# Interface mutations in a minibinder against a Marinimicrobia PPC domain-containing protein

## The starting interface

The starting design was a helical minibinder of 63 residues, modelled against the strands and adjoining loops of a PPC domain-containing protein from a Marinimicrobia bacterium. All structures and effects on binding were computed, not measured, and reflect a structure predictor's assessment of the interface.

Target sequence: MQYKSDGDTYIISVEQNESVMETLTEFSKEHAIKNGQLSGIGAISDIEIGAYDLGTQEYTRALLKDTWELVSFQGNILLKDNEPFVHAHVTISNHQFETRGGHLFDATVAIVGEFILRKISTDGKRELNPSIGLACMAFDL

Starting binder sequence: VSSSDDDRYPLAEQLRRMSREDRDRYLRRFKTRGEKYLKENLKQLPEKDREEILEMYREFIKQ

Modelled complex:
């Protein structure tokens, strides 16, 4: 990966064959980013996306091996178990311009991965919410 | 059975329908951080799916 910074804003290139989620998570740890906003575009493959069912508390998951356009990556970073945790949803499209999307578990950069990370100077956390079954944003109250 | 709609199947079945190369590529993502990380990733899946994928992973890391 490569990057430039301007104050609390980072322009990040996740390079070909690098994991999107693992690279962004490691970057956040190395730069002491507790909270932040992420957005990005690119082309990715080996994509794992999911859709959560509240009634069963389970993800339906899809594994997509082929290369798709990363039309939209929208994410945030909060602390989970005292470490930066990247939570992201994506919109992707194929060569027929068919669209898929959901919660991103991970993907590999197939061509380019272009991200902007904006550090937020807070220490917000995620904690398990039993009624939902996910680690949700939890504020000090 | 149409192979063009993989999201109709549970995750374990999707992995079984993949080539060994594709399945190994998925499992390799968990190798650096290990089985604990995989278990956390699988937490919101039915127990049968979790057990099958963990078994696939354990076989993968033996090789």
């Amino acid at each position: 990966m490569q990057y430039k910074s301007d104050g609390d804003t980072y322009i990040i290139s996740v390079e070909q064959n690098e994991s999107v989620m693992e690279t962004l998570t490691e970057f956040s740890k190395e730069h002491a980013i507790k909270n932040g906003q992420l957005s990005g575009i690119g082309a990715i493959s080996d994509i794992e996306i999911g859709a959560y069912d509240l009634g069963t508390q389970e993800y339906t998951r899809a594994l997509l091996k082929d290369t798709w356009e990363l039309v939209s990556f929208q994410g945030n970073i909060l602390l989970k178990d005292n470490e930066p945790f990247v939570h992201a949803h994506v919109t992707i499209s194929n060569h027929q311009f068919e669209t898929r999307g959901g919660h991103l578990f991970d993907a590999t950069v197939a061509i380019v991965g272009e991200f902007i990370l904006r550090k937020i100077s807070t220490d917000g956390k995620r904690e398990l919410n039993p009624s939902i079954g996910l680690a949700c944003m939890a504020f000090d109250l | 059975v149409s192979s063009s709609d993989d999201d109709r199947y549970p995750l374990a079945e999707q992995l079984r329908r993949m080539s060994r190369e594709d399945r190994d590529r998925y499992l390799r993502r968990f190798k650096t951080r290990g089985e604990k990380y995989l278990k956390e990733n699988l937490k919101q899946l039915p127990e049968k799916d979790r057990e099958e994928i963990l078994e696939m992973y354990r076989e993968f890391i033996k090789q």

Binder residues Leu11, Leu15, Met18 and Tyr26 gathered around target Leu63, while binder Gln14 hydrogen-bonded to the backbone of the same strand. On the binder's third helix, Asp22 paired with target Lys65, and Arg25 and Arg29 engaged target Asp46. The fourth helix and following loop lay along target Glu58, Tyr59 and Arg61. Each design below was made from, and compared with, the best one up to that point, termed the working design.

## The fourth helix and adjoining loop

Design 1 combined Asn41His and Gln44Asp. Binder Asn41, in the fourth helix, had hydrogen-bonded to target Arg61. In the binder's loop, Gln44 had touched target Tyr52, Tyr59 and Leu134, sharing a backbone hydrogen bond with Tyr59. The pair was predicted to be advantageous and was carried forward. His41 kept a backbone bond to target Arg61, bonded to Glu48 and rested against Phe105, while Asp44 retained the Tyr59 contacts. A histidine ring may suit a site with both acidic and aromatic neighbours, although this design did not separate the two mutations.

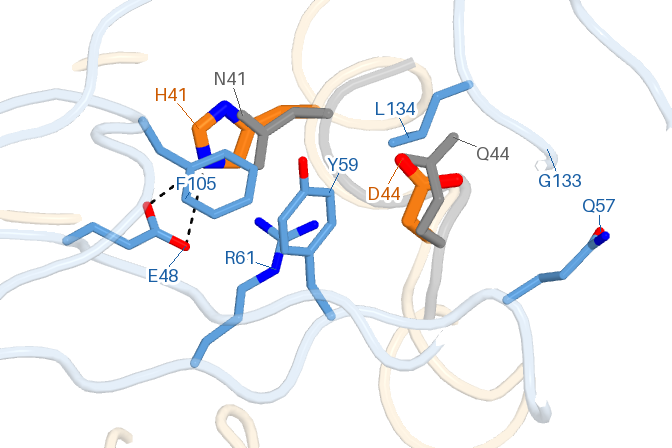
Asn41His and Gln44Asp, with old side chains in gray, new ones in orange, and target residues including Glu48, Tyr59, Arg61 and Phe105 in blue. Throughout, dashed lines are the polar contacts of just the one model drawn; the discussion ignores those that don't recur across predictions.

Design 2 introduced Ser4Gln and Leu45Phe. Ser4, in the binder's first helix, had made no lasting target contact, whereas loop residue Leu45 had leaned on target Arg61. The combination was predicted to be severely damaging, and the binder could not be placed reliably. Phenylalanine may have crowded Arg61, but an effect of Ser4Gln could not be excluded.

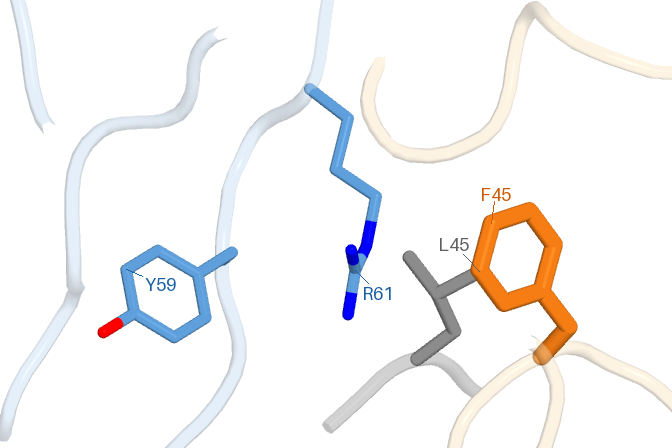
Leu45Phe beside target Tyr59 and Arg61.

## The second and third helices

In design 3, Asp22Thr replaced a third-helix residue that had touched target Lys65 and formed a salt bridge with it. This mutation was predicted to be advantageous and joined the working design. Thr22 still touched Lys65, but the charge pair disappeared, as did packing of binder Leu11 against target Leu63 and binder Arg25 against target Asp46. The contacts did not explain the gain.

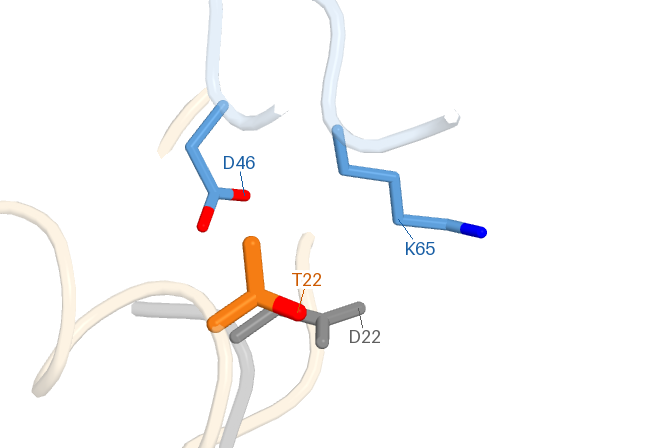
Asp22Thr with target Asp46 and Lys65.

Design 4 made Leu11Ile in the second helix, where leucine now only grazed target Glu48, Arg61 and Leu63. The predicted effect was strongly damaging. Ile11 settled against Arg61, but binder Gln14 lost its bond to the Arg61 backbone. Binder Asp44 also rearranged, exchanging its backbone-to-backbone bond with target Tyr59 for another bond to that backbone, contact with Glu58 and a salt bridge to Arg61. Isoleucine branches close to the main chain and, among these neighbours, may have shifted the helix carrying Gln14.

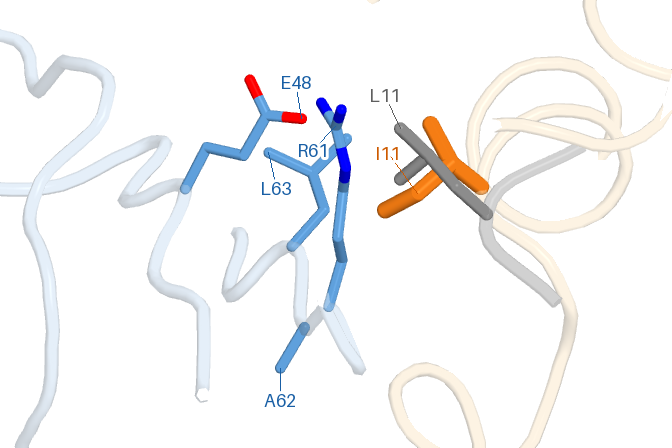
Leu11Ile among target Glu48, Arg61, Ala62 and Leu63.

Design 5 carried Thr22Gly, Arg29Glu and Lys43Glu. Thr22 had touched target Lys65, and loop residue Lys43 had sat near the like charge of target Lys80. Arg29 had lain against target Asp46 and Asp106, hydrogen-bonding to the Asp46 backbone and to Thr108. Together the mutations were predicted to be severely damaging, leaving no dependable model of the complex. Glutamate at position 29 was probably repelled by the aspartates, and glycine may have loosened the helix.

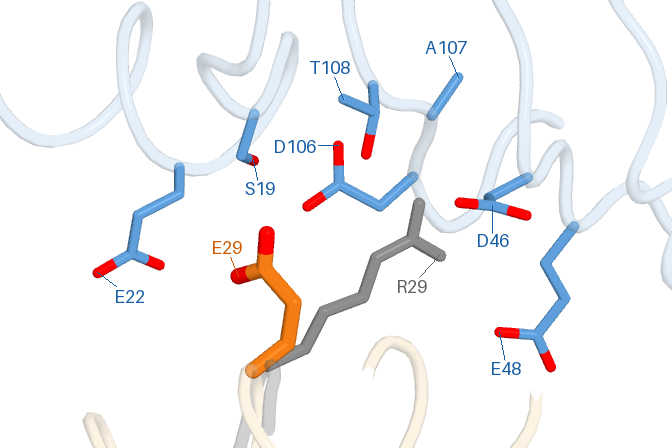
Arg29Glu, overlaid on the working design's pose, near target Asp46, Asp106 and Thr108.

Design 6 contained only Arg29Ala, shortening the side chain that had spanned target Asp46, Asp106 and Thr108. It too was predicted to be highly damaging, and its placement was uncertain. Because alanine adds no charge and suits helices, the result suggested that the arginine's own reach, charge and hydrogen bonds mattered.

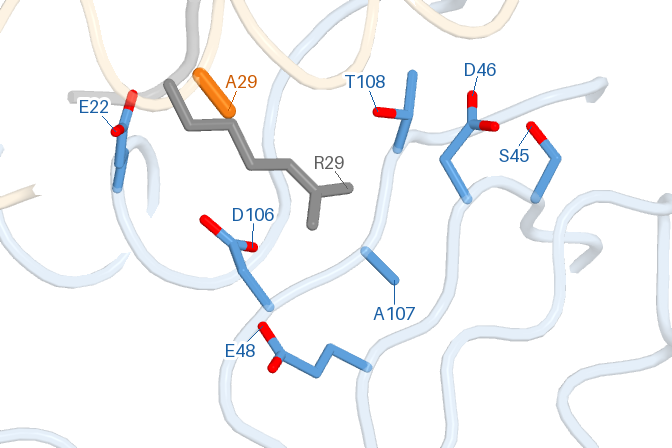
Arg29Ala facing target Asp46, Asp106, Ala107 and Thr108.

## The central strand and its flanks

In design 7, Asp44Gln restored the original loop residue where aspartate had touched target Tyr59 and paired with its backbone. The reversion was predicted to be tolerated, with essentially no change, and was not adopted. Gln44 kept those contacts and reached target Leu134, while binder His41 lost a hydrogen bond to target Arg61 and binder Lys43 no longer lay near target Lys80. Either residue could supply the backbone bond, and their equivalence pointed to His41 as the likelier source of the gain in design 1.

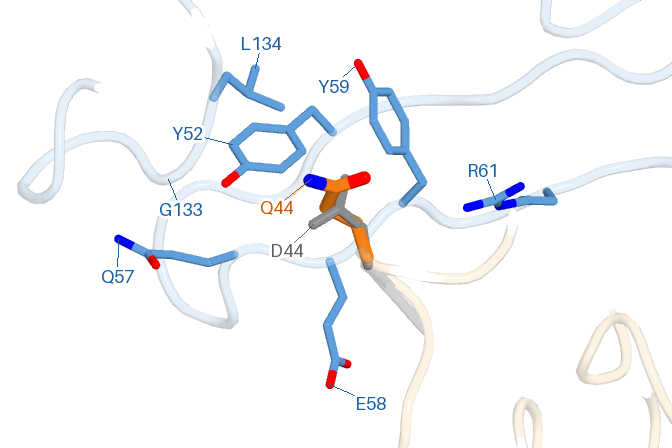
Asp44Gln alongside target Tyr52, Tyr59, Arg61 and Leu134.

Design 8 paired Leu15Met in the second helix with Tyr26Gln in the third. Both original residues had covered target Leu63, and Tyr26 had also touched and hydrogen-bonded to target Glu48. The prediction was that the pair would be severely damaging, with no well-defined bound arrangement. Losing the aromatic ring may have uncovered Leu63, although the more flexible methionine could also have contributed.

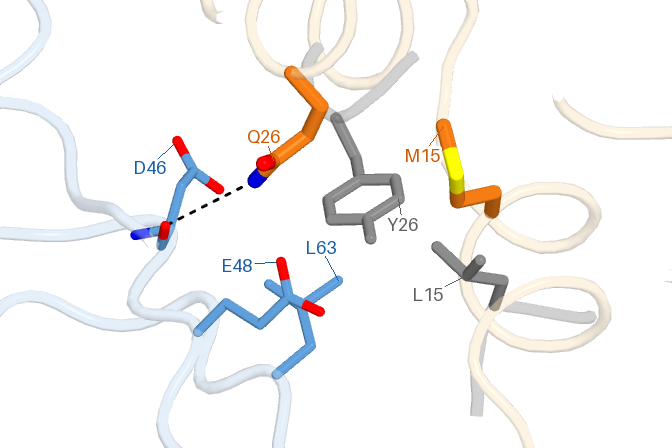
Leu15Met and Tyr26Gln around target Asp46, Glu48 and Leu63.

Design 9 altered binder loops through Arg33Lys, Leu45Arg and Pro46Trp. Arg33 had formed a salt bridge with target Glu22 near target Lys29, while Leu45 and Pro46 had touched target Arg61 and Glu58, respectively. The set was predicted to be strongly damaging, and no contacts could be assigned with confidence. Repulsion between binder Arg45 and target Arg61 was one plausible cause, and loss of proline's restraint on the loop was another.

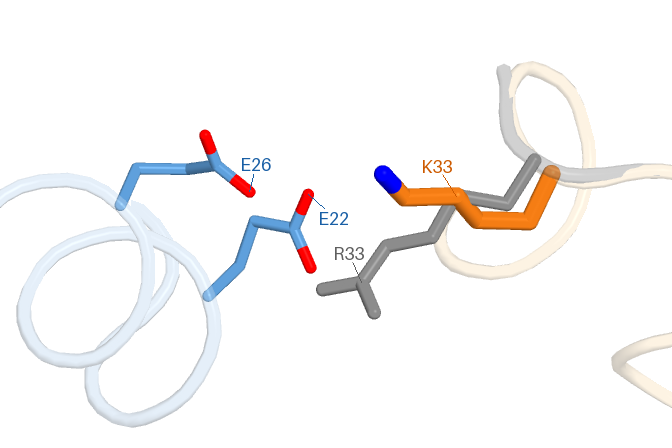
Arg33Lys, superimposed on the working design's pose, with target Glu22 and Glu26.

Design 10 combined Leu11Ala and Asp44Asn. Leu11 had brushed target Glu48, Arg61 and Leu63, and Asp44 had bonded to the target Tyr59 backbone. These mutations were predicted to be very damaging, and the binder found no reliable position. Since position 44 had accepted a neutral amide in design 7, suspicion fell on alanine, which may have removed bulk that supported the binder's helices.

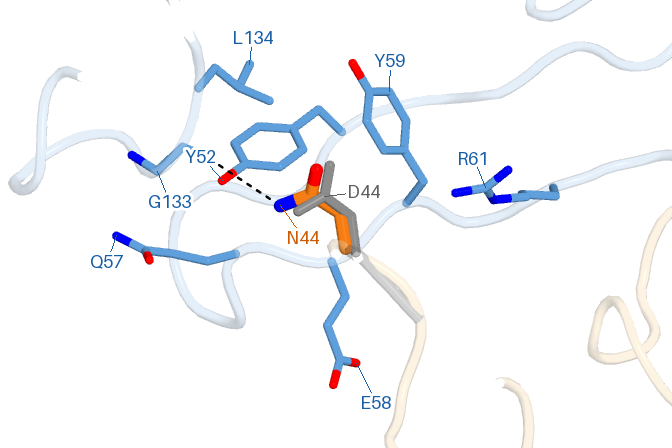
Asp44Asn near target Glu58, Tyr59 and Arg61.

Design 11 brought together Leu11Glu, Thr22Tyr and Arg33Lys. Leu11 had bordered target Glu48 and Leu63, Thr22 had met target Lys65, and Arg33 had paired with target Glu22. A severely damaging effect was predicted, without a trustworthy complex. An acid near Glu48 or a bulky ring beside Lys65 could have been responsible, and Arg33Lys was not tested alone.

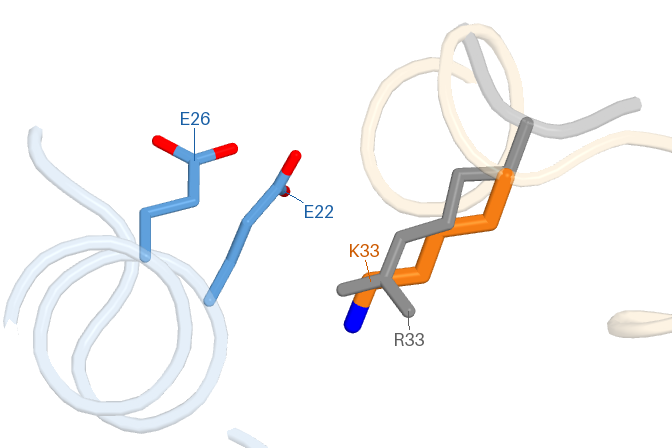
Arg33Lys opposite target Glu22 and Glu26.

## The acidic loops and interface rim

Design 12 comprised Gln14Tyr, Arg25Lys and Arg29Ser. Gln14 had bonded to the backbone of target Arg61 and Leu63, Arg25 had formed a salt bridge with target Asp46, and Arg29 had linked the target's Asp46 and Asp106 loops. The combination was predicted to be highly damaging and gave no credible placement. Serine, like alanine, probably lacked the necessary reach, and tyrosine could not have copied the bonding geometry of glutamine's amide.

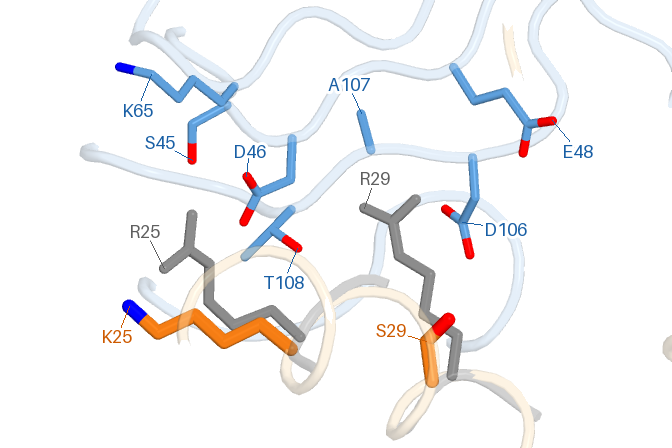
Arg25Lys and Arg29Ser, mapped onto the working design's pose, near target Asp46, Lys65 and Asp106.

Design 13 introduced Leu11Ile, Arg29Glu and Glu40Phe. Leu11 had lightly touched the target strand bearing Arg61, Arg29 had engaged the acidic loops, and Glu40, in the fourth helix, had paired with target Lys80. This set was also predicted to be severely damaging, and its binding mode remained unresolved. Charge reversal at position 29 was a likely contributor, though Leu11Ile had fared poorly alone and phenylalanine could not preserve the salt bridge.

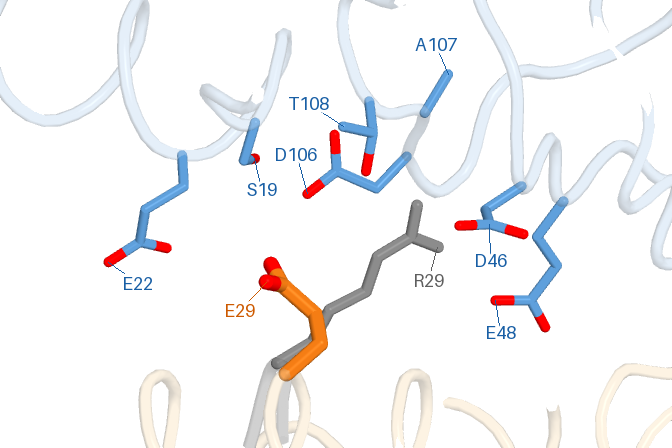
Arg29Glu, placed on the working design's pose, among target Asp46, Glu48, Asp106 and Thr108.

In design 14, Leu11His was joined by Lys43Phe. Leu11 had skirted target Arg61 and Leu63, and Lys43 had approached target Lys80. The pair was predicted to be strongly damaging, with no secure orientation on the target. Any relief of charge repulsion was apparently outweighed, perhaps by a poorly fitting histidine or an exposed phenylalanine.

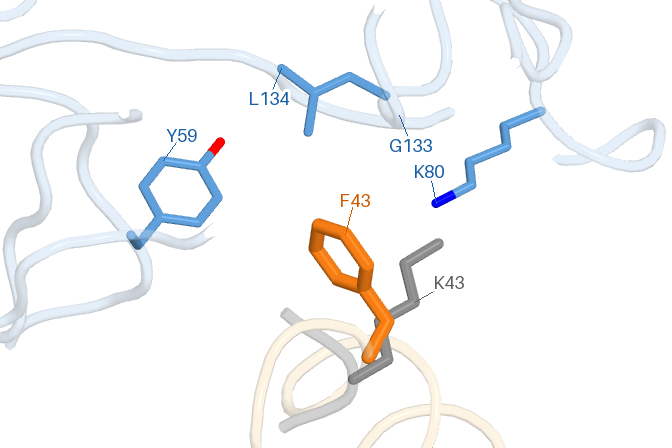
Lys43Phe with target Tyr59, Lys80, Gly133 and Leu134.

## The surface around target Leu63

Design 15 combined Leu11Tyr, Tyr26Trp and Arg29His. Leu11 had made glancing contacts around target Leu63, Tyr26 had covered Leu63 and bonded to target Glu48, and Arg29 had held the acidic loops. The mutations were predicted to be severely damaging. Tyr11 bonded to Glu48 and lay across target Arg61, Ala62 and Leu63, while Trp26 kept the packing of Tyr26 without its hydrogen bond. His29, however, scarcely reached target Thr108, and binder His41 lost a bond to Arg61. Added contact at position 11 seemingly could not offset these losses.

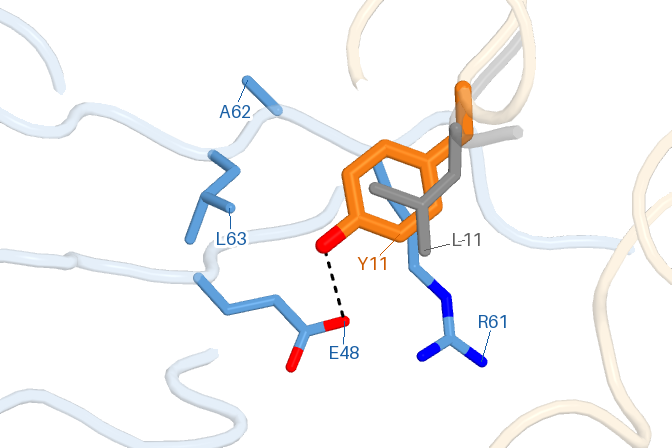
Leu11Tyr beside target Glu48, Arg61, Ala62 and Leu63.

Design 16 carried Leu11Ile, Leu15Tyr and Leu45Val. Leu11 had grazed target Glu48, Arg61 and Leu63, while Leu15 had rested on Leu63 and Leu45 on Arg61. The combination was predicted to be advantageous and became the working design. Ile11 met Arg61, Tyr15 covered Leu63, and Val45 only brushed Arg61. Binder Gln14 gained packing against Leu63, and binder Arg25 and Tyr26 against target Asp46. Tyr26 left target Glu48, and binder Asp44 lost its backbone-to-backbone bond with target Tyr59. Since Leu11Ile alone had fared badly, one or both accompanying mutations probably allowed isoleucine to fit without disturbing Gln14.

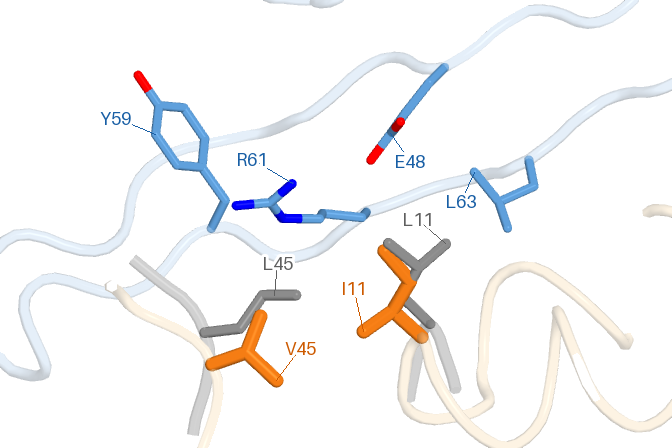
Leu11Ile and Leu45Val with target Glu48, Tyr59, Arg61 and Leu63.

In design 17, Gln14Asn shortened the second-helix residue that had touched target Leu63 and bonded to the Arg61 and Leu63 backbone. The mutation was predicted to be highly damaging, and the complex could not be modelled reliably. Asparagine offered the same amide but, being a methylene shorter, probably failed to reach the strand.

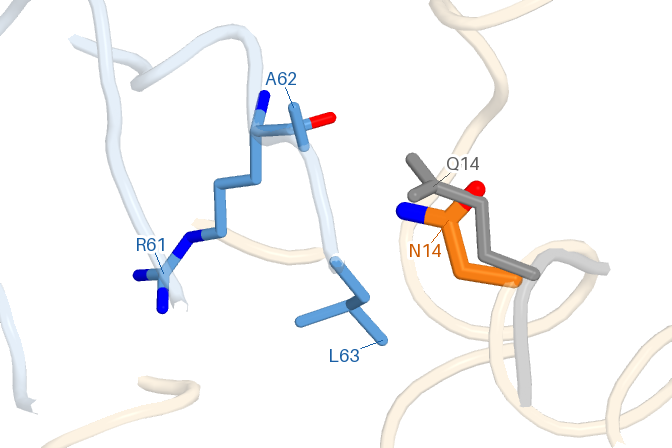
Gln14Asn, overlaid on the working design's pose, facing target Arg61, Ala62 and Leu63.

Design 18 made Ile11Met, where isoleucine had rested against target Arg61. It was predicted to be damaging and was not kept. Met11 touched both Arg61 and Leu63, but binder Gln14 lost its bonds to their backbone, and binder Thr22 parted from target Lys65. The longer side chain may have gained contact at the expense of its neighbours' alignment.

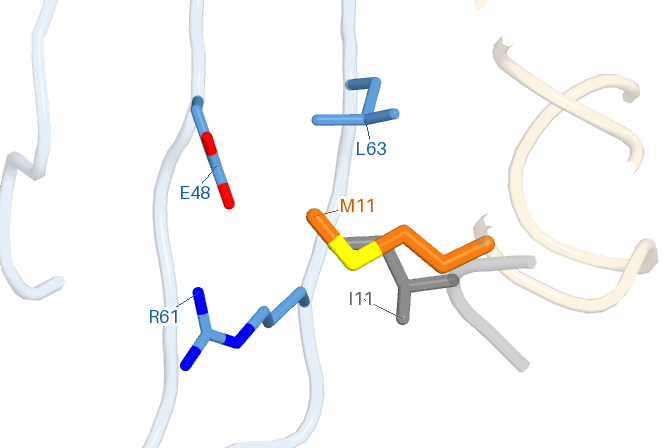
Ile11Met near target Glu48, Arg61 and Leu63.

## The whole interface

Design 16 was the best overall, with a confidently modelled interface and a large predicted advantage over the start. It carried Leu11Ile, Leu15Tyr, Asp22Thr, Asn41His, Gln44Asp and Leu45Val.

Final binder sequence: VSSSDDDRYPIAEQYRRMSRETRDRYLRRFKTRGEKYLKEHLKDVPEKDREEILEMYREFIKQ

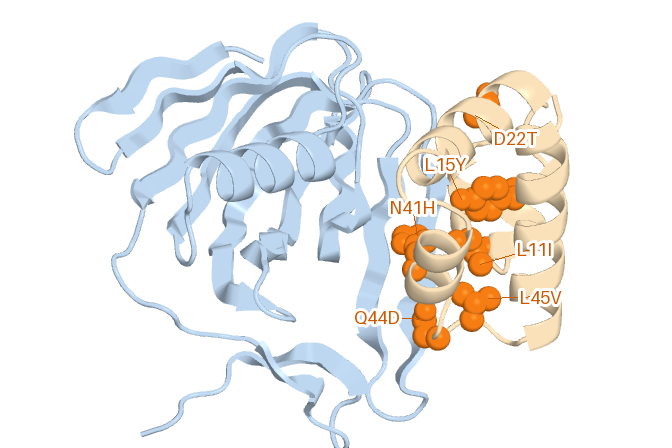
The final complex, with the target in pale blue, the binder in pale orange and side chains differing from the start as orange spheres.

The predictions favored long polar side chains on either side of a hydrophobic centre. Single mutations gave the clearest support to binder Gln14, bonded to the target's Arg61 and Leu63 backbone, and binder Arg29, spanning target Asp46, Asp106 and Thr108. Between them, binder Tyr15, Met18 and Tyr26 enclosed target Leu63, with Tyr26 also bonding to the backbone of target Ile47 and Leu64. At the edges, the predictions favored threonine at position 22 and probably histidine at 41, while 44 accepted aspartate or glutamine. Salt bridges joined binder Asp7, Arg25 and Asp44 to target Arg100, Asp46 and Arg61, respectively, although their individual value was not established.

The predictions disfavored shortening Gln14 or Arg29 and, with less certain attribution, placing an acid at 29, replacing Tyr26, or putting an aromatic or positive residue at 45. Position 11 did best with leucine, or with isoleucine when Tyr15 and Val45 accompanied it. Extra packing there brought no predicted benefit when the hydrogen bonds of Gln14 or Arg29 were lost.